# Substitution rounds on a nanobody against calpastatin

The target is calpastatin, from bacteria: MPSLSALDRFSTAQAPQVADVLAELKRGRKLSHWMWYFFPQLRGLGVSSTAQFYGIESLDEAIAYLDHDVLGPRLRECVALMNTHRNKTAEQILGSVDAMKFRSSLTLFAKASGDEAVFIEALDRYFSGQPDPRTLDLLR

The starting nanobody, numbered sequentially along the chain: QVQLQESGGGLVQAGGSLRLSCAASGSLSSRYLMGWYRQAPGKQREFVAISDTTSINSAGSVKGRFTISRDNAKNTVYLQMNSLEPEDTAVYYCNVETNGIEYWGQGTQVTVSA

In silico complex, binder last:
């Protein structure tokens, strides 16, 4: 299993911003820059050092993320808040680039959880049930 | 606006060790990323290891052999490379990302002979 210290990069980045991020998600309008560490995606999809640093290394790390006492419940809460918006697209909430990161993140964590309902609902709601093919290819 | 000073490369036999260092100066944010990439001849540049002020991440291919560490007071990152193999031969580049901008060092050659 990945070390809990490796996952600390996420909890450390999240801690000062949690209240603001939850408020933005409840409102349905992302206003600040936090996508990398609240909705992480698989490493290899981005090229920047930020993308590498916050990239999830493997399916095993994604499973460990979901099992983490703080990170797992927080991700589920954030996705559940996204699922409350009936009349907005992911692009309207997050912006076009971050909507694609959201799709990639949902794809990864749906796979890591064995298709847990909160992630599948978000894929259905925002992406017509279609996972991110680049994420699936990297996981093969 | 950011300058990088790399050192520590060279020639080493397989199984040996090297320690790279990179010191950053200039306009650094309170939280910035600093780390290492490498490029072998004929290959694309690849991620090796990177840290912020408290946490690290590293490529699976080097876990257990390479250790990144950081001296925040000196804005310096180190890469301790142990159990070196000929496939580790590459130019190693220091990278800093601060204020959304990436800065690259000139690179230092690491050569691992059989």
């Amino acid at each position: 299993m990945p070390s809990l210290s490796a996952l600390d990069r996420f909890s450390t980045a999240q801690a000062p911003q949690v209240a603001d991020v939850l408020a933005e998600l409840k409102r349905g309008r992302k206003l600040s820059h936090w996508m990398w560490y609240f909705f992480p995606q698989l490493r290899g999809l981005g090229v920047s050092s930020t993308a590498q640093f916050y990239g999830i290394e493997s399916l095993d790390e994604a499973i460990a993320y979901l099992d983490h006492d703080v990170l797992g419940p927080r991700l589920r809460e954030c996705v559940a808040l996204m699922n409350t918006h009936r009349n907005k697209t992911a692009e309207q909430i997050l912006g076009s680039v971050d909507a694609m990161k959201f799709r990639s993140s949902l794809t990864l964590f749906a796979k890591a959880s064995g298709d847990e309902a909160v992630f599948i609902e978000a894929l259905d709601r925002y992406f017509s049930g279609q996972p991110d093919p680049r994420t699936l290819d990297l996981l093969r | 606006q950011v300058q990088l000073q790399e050192s520590g490369g060279g020639l080493v036999q397989a199984g040996g060790s090297l320690r790279l260092s990179c010191a950053a100066s200039g306009s650094l944010s309170s939280r910035y990323l600093m780390g290492w990439y490498r490029q072998a001849p004929g290959k694309q540049r690849e991620f090796v290891a990177i840290s912020d002020t408290t946490s690290i991440n590293s490529a699976g291919s080097v876990k257990g052999r390479f250790t990144i560490s950081r001296d925040n007071a000196k804005n310096t990152v180190y890469l301790q490379m142990n159990s070196l193999e000929p496939e580790d031969t590459a130019v190693y580049y220091c990278n800093v990302e601060t204020n959304g901008i990436e800065y690259w060092g000139q690179g230092t050659q690491v050569t691992v002979s059989a």

Everything reported here about structure and binding is a computed prediction; none of it was measured in an assay.

1. Round 1 makes a double swap, R31W/D52Q, in the starting design. For this variant, the predicted binding affinity declines. Arg31, in CDR1, has only marginal contact with target Ala13 and Tyr54, while Asp52, in CDR2, rests against target Phe53. The model cannot place Trp31 or Gln52 reliably, so their new contacts are unknown. Because the two swaps arrive together, the loss cannot be assigned to either one. The starting design remains the current lead.

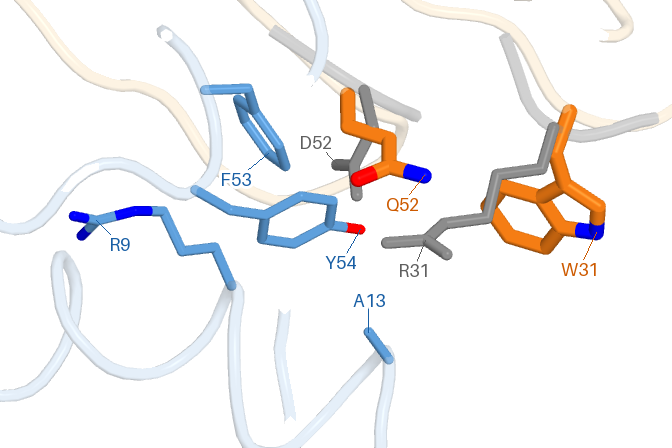
R31W and D52Q, laid onto the earlier design's pose, near target Arg9, Ala13, Phe53 and Tyr54; old side chains are gray, new ones orange and target residues blue. These views use one predicted model apiece and draw its polar contacts as dashes; some don't hold up in repeat predictions, and the text doesn't count them.

2. Round 2 introduces I50M in CDR2. With this swap, the complex with the target is predicted to be tighter. Ile50 sits against target Ser49 and Phe53; Met50 keeps the Phe53 contact but not the one with Ser49. Nearby, binder Asn57 also loses its hydrogen bond to the backbone of target Gln52. The contact list therefore gets shorter, not longer, and does not explain the gain. What it does show is that a hydrophobic side chain still covers the aromatic ring of Phe53. I50M is carried forward, and the design containing it becomes the current lead.

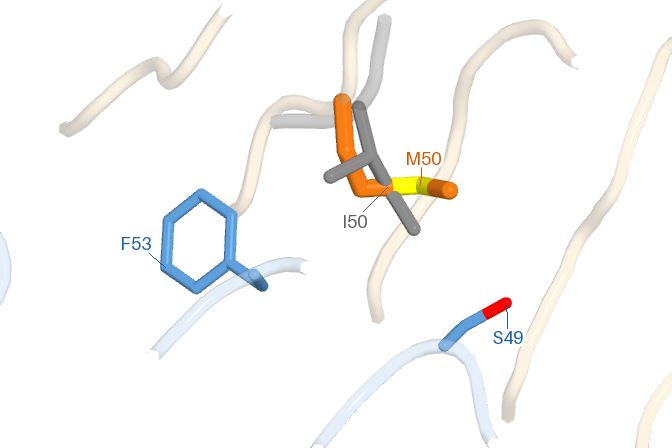
I50M beside target Ser49 and Phe53.

3. Round 3 tests N57Q, also in CDR2. Relative to the current lead, predicted binding deteriorates by a wide margin. Asn57 touches target Arg9 and Phe53, and its side chain forms hydrogen bonds with Arg43 and with the backbone of Phe53. Gln57 carries the same amide group on a longer side chain, yet the model finds no dependable position for it. Since the chemistry is nearly unchanged, the extra length is the likelier problem, which suggests limited room here. The swap is dropped.

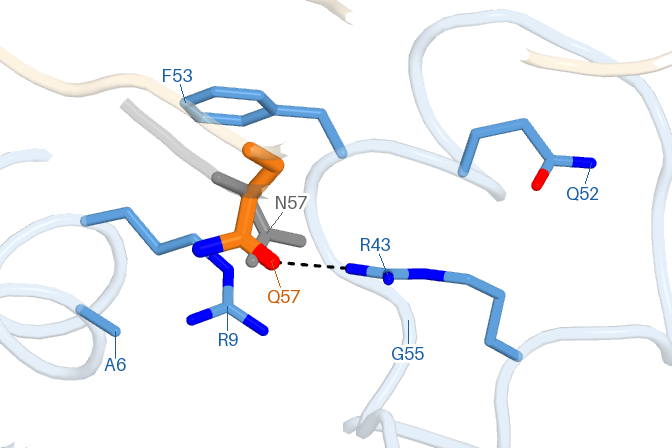
N57Q with target Arg9, Arg43, Gln52 and Phe53 among the residues drawn.

4. Round 4 examines S55V in CDR2. For this variant, the predicted binding affinity declines. In the current lead, Ser55 lies against target Arg9. Val55 keeps that neighbor and adds contacts with Asp8 and Phe53, so the surface in contact grows while the prediction gets worse. One plausible reason is polarity: valine places a purely hydrophobic side chain beside two charged target residues, where serine offers a small polar one. The current lead keeps Ser55.

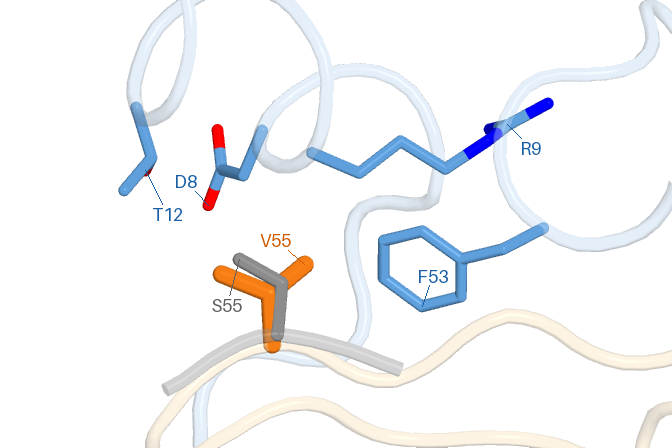
S55V near target Asp8, Arg9, Thr12 and Phe53.

5. Round 5 combines L33P in CDR1 with N57F in CDR2. When the pair is introduced, the complex is predicted to be much weaker. Leu33 covers target Ser49, Thr50 and Phe53, and Asn57 has the Arg9, Arg43 and Phe53 contacts described in round 3. Neither Pro33 nor Phe57 can be positioned with any certainty. Phenylalanine is far bulkier than asparagine, which fits the idea of limited room at position 57, but the double swap cannot show how much of the damage comes from each change. Both are discarded.

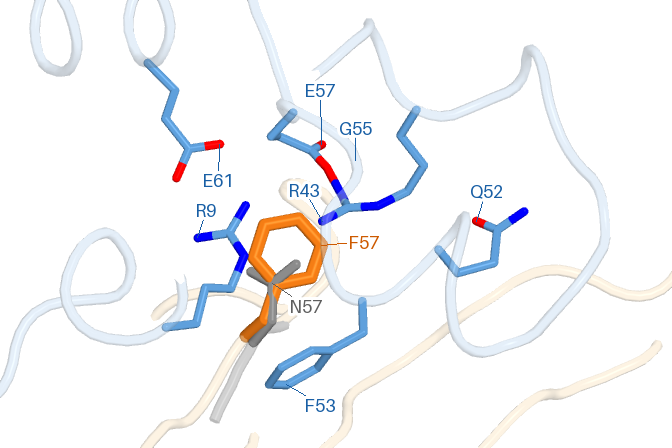
N57F, laid onto the earlier design's pose, with target Arg9, Arg43, Gln52 and Phe53 among the residues drawn.

6. Round 6 returns to position 55 with S55R. Relative to the current lead, predicted binding deteriorates sharply. Ser55 is a small side chain resting on target Arg9. Arg55 is long and positively charged, and the model offers no trustworthy placement for it. Putting one arginine next to another invites charge repulsion, and the added bulk may also be hard to fit; the prediction does not separate the two effects. Ser55 stays in the current lead.

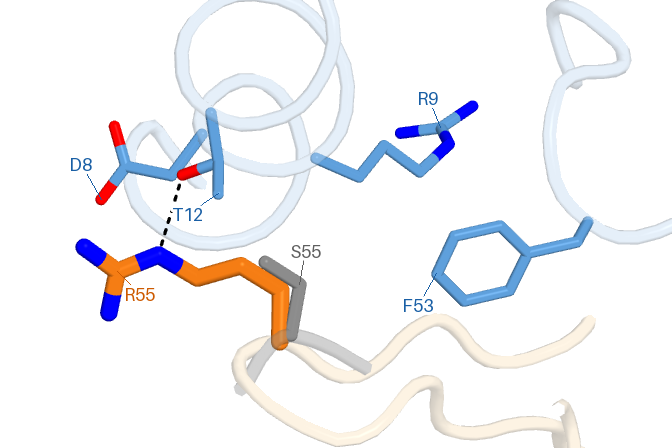
S55R near target Asp8, Arg9, Thr12 and Phe53.

7. Round 7 pairs R31K in CDR1 with E102Q in CDR3. For this variant, the predicted binding affinity improves. Arg31 has only marginal contact with target Ala13 and Tyr54, and Lys31 has no lasting contact at all. Glu102 touches target Ser48 and hydrogen-bonds to Ser49; Gln102 keeps the hydrogen bond but loses the Ser48 contact. Nothing in these contacts accounts for the gain, and the pair leaves open which swap matters. What can be said is that an uncharged amide at position 102 still serves Ser49. Both swaps are carried forward into a new current lead.

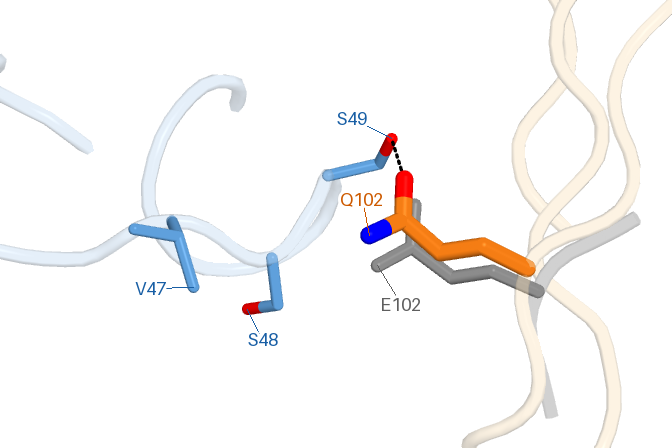
E102Q beside target Val47, Ser48 and Ser49.

8. Round 8 trims a CDR2 side chain with I56V. When it is introduced, the complex is predicted to be no different in strength. Ile56 lies at the edge of the interface, with slight contacts to target Ala6, Arg9 and Phe53. Val56 keeps these and adds an equally slight one to Leu4. Elsewhere, the salt bridge between binder Lys63 and target Glu57 disappears. Valine and isoleucine are both hydrophobic and differ little in size, which fits the flat result. The current lead is unchanged and keeps Ile56.

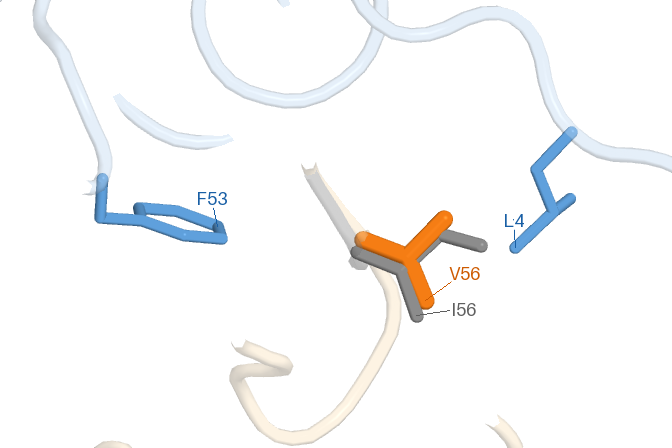
I56V near target Leu4 and Phe53.

9. Round 9 places a charge in CDR2 with T54K. Relative to the current lead, predicted binding persists about unchanged. Thr54 only grazes target Thr12, whereas Lys54 lies more firmly against it. The larger contact brings no predicted benefit. A likely reason is that Thr12 is small and uncharged, so it gives the lysine's positive charge no partner. The swap is not carried forward.

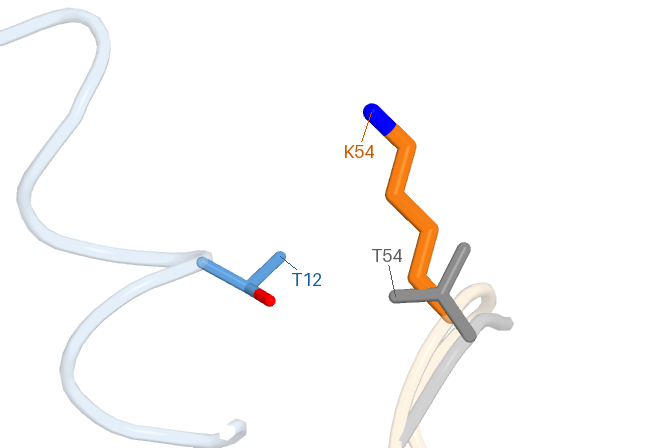
T54K beside target Thr12.

10. Round 10 shortens position 57 with N57A. For this variant, the predicted binding affinity improves. In the current lead, Asn57 touches target Arg9 and Phe53 and hydrogen-bonds through its side chain to the backbone of Phe53. Ala57 cannot make that hydrogen bond, but it still sits against both residues. Next to it, the backbone of binder Ser58 gains a hydrogen bond to target Arg43, while the salt bridge from binder Lys63 to target Glu57 is lost. A small side chain probably suits the limited room here better than a longer one, in line with round 3. N57A is carried forward, giving a new current lead.

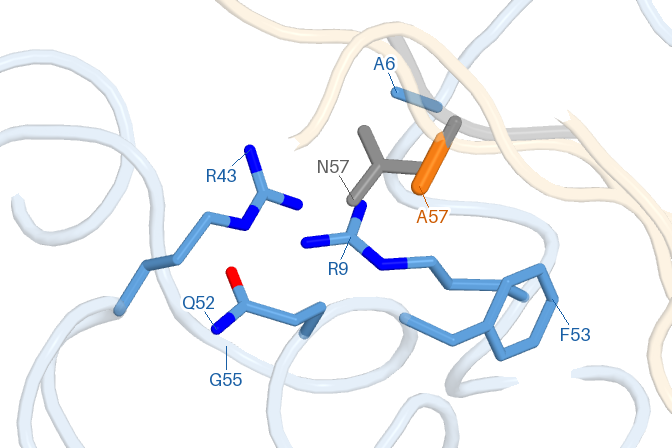
N57A with target Arg9, Arg43, Gln52 and Phe53 among the residues drawn.

11. Round 11 tests L33T in CDR1. When it is introduced, the complex is predicted to be far weaker. Leu33 covers target Ser49, Thr50 and Phe53; Thr33 retains only a slight contact with Ser49. Binder Met50 also loses its contact with Ser49. Threonine is shorter and more polar than leucine, so the likely cause is lost hydrophobic cover, especially over Phe53. The current lead keeps Leu33.

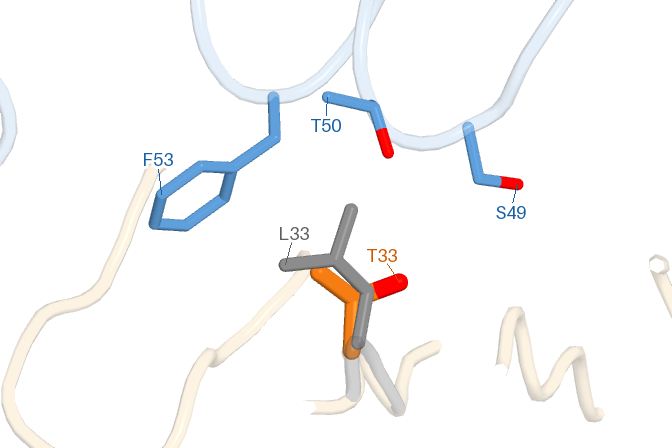
L33T near target Ser49, Thr50 and Phe53.

12. Round 12 joins S29G in CDR1 to I56V in CDR2. Relative to the current lead, predicted binding holds about steady. Neither Ser29 nor Gly29 has a lasting contact with the target. Val56 repeats the slight contacts of Ile56 with target Ala6, Arg9 and Phe53. The one recorded loss is the contact between binder Tyr37 and target Gln52. With both swapped residues at or beyond the edge of the interface, a flat result is unsurprising. Neither swap is kept.

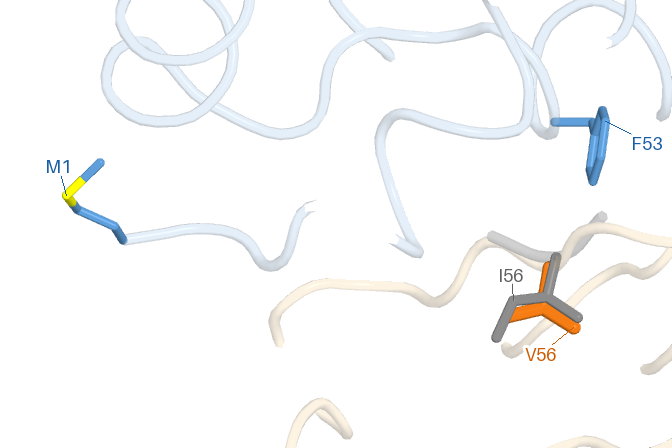
I56V near target Met1 and Phe53.

13. Round 13 changes two more CDR2 residues, S51V/A59H. For this variant, the predicted binding affinity declines. Ser51 has a slight contact with target Phe53, and Ala59 has slight contacts with Arg43 and Glu57. Val51 and His59 show the same slight contacts as the residues they replace. The contacts therefore do not explain the loss, and the pairing hides which swap is responsible. The current lead is retained.

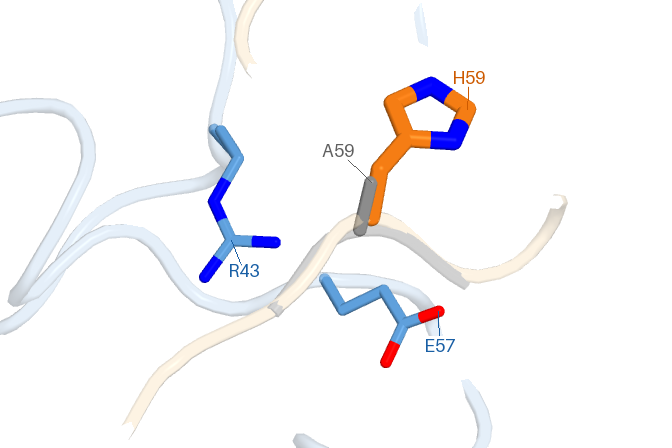
A59H near target Arg43 and Glu57.

14. Round 14 puts two tyrosines into CDR2 with D52Y/A57Y. When they are introduced, the complex is predicted to be much weaker. Asp52 lies against target Phe53, and Ala57 against Arg9 and Phe53. The model settles on no clear position for either tyrosine. Two large aromatic side chains may simply be too much for this part of the interface, but the individual contributions remain unresolved. Asp52 and Ala57 stay.

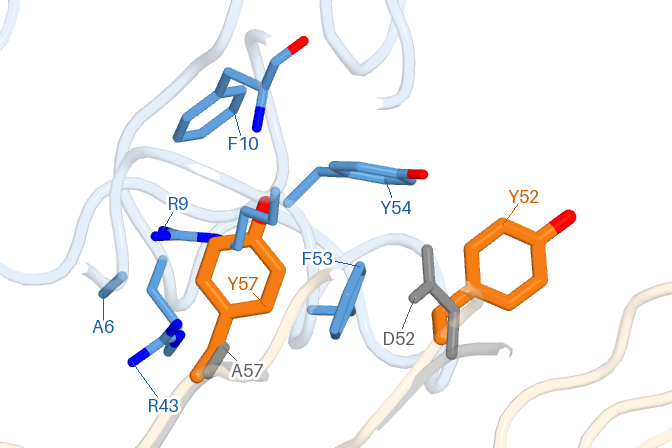
D52Y and A57Y, laid onto the earlier design's pose, with target Arg9, Arg43, Phe53 and Tyr54 among the residues drawn.

15. Round 15 tests M50Q in CDR2. Relative to the current lead, predicted binding deteriorates severely. Met50 sits against target Ser49 and Phe53. Gln50 is similar in length but polar, and its position cannot be predicted with confidence. With size nearly matched, polarity is the likelier reason: an amide is a poor substitute for a hydrophobic side chain against Phe53. Met50 is kept.

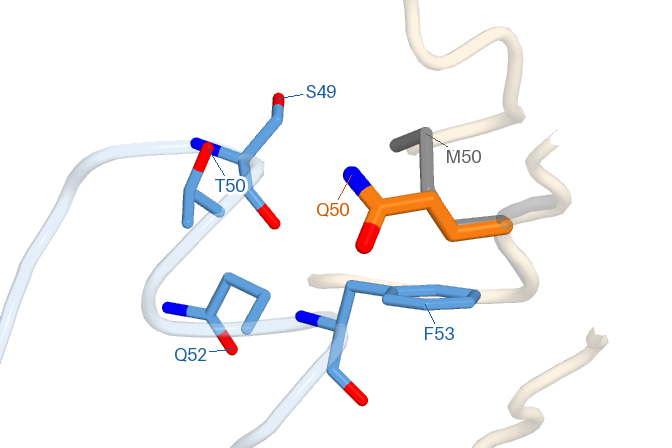
M50Q, laid onto the earlier design's pose, near target Ser49, Thr50, Gln52 and Phe53.

The best design overall is the one reached in round 10, which carries R31K, I50M, N57A and E102Q. Its binding is predicted to be far better than that of the starting design, and its modelled interface is confident. Its sequence: QVQLQESGGGLVQAGGSLRLSCAASGSLSSKYLMGWYRQAPGKQREFVAMSDTTSIASAGSVKGRFTISRDNAKNTVYLQMNSLEPEDTAVYYCNVETNGIQYWGQGTQVTVSA

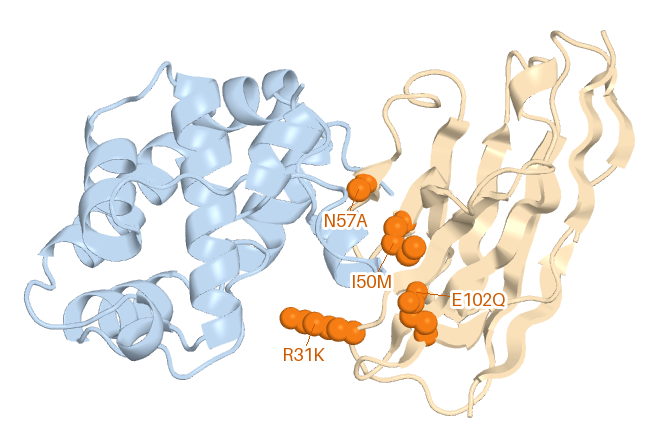
The whole final complex, with the target in pale blue, the binder in pale orange and the side chains that differ from the start as orange spheres.

What this target appears to want is a hydrophobic center with small side chains beside it. The predictions favor leucine at position 33 and methionine at position 50, which together cover target Ser49, Thr50 and Phe53. Polar replacements, threonine at 33 and glutamine at 50, are each predicted to be very costly. Proline at 33 was seen only alongside N57F, so its own effect is unknown.

Position 57, against target Arg9 and Phe53, favors a small side chain. Alanine is predicted to beat asparagine, and the longer glutamine does badly; phenylalanine and tyrosine also do badly, though only in pairs. Position 55, beside Arg9, favors small, polar serine over hydrophobic valine or charged, bulky arginine.

Keeping Asp52 against Phe53 looks prudent, but both of its replacements came with a second swap. Gln102 retains a hydrogen bond to Ser49, and its predicted benefit is shared with Lys31. Positions 54 and 56 tolerate the changes tried, and the Lys63 salt bridge to Glu57 seems dispensable. Tyr37, Phe47, Asn95 and Glu97 also contact the target around Arg43 and Ser49 to Gln52; they were never varied, so keeping them is a cautious default, not a tested rule.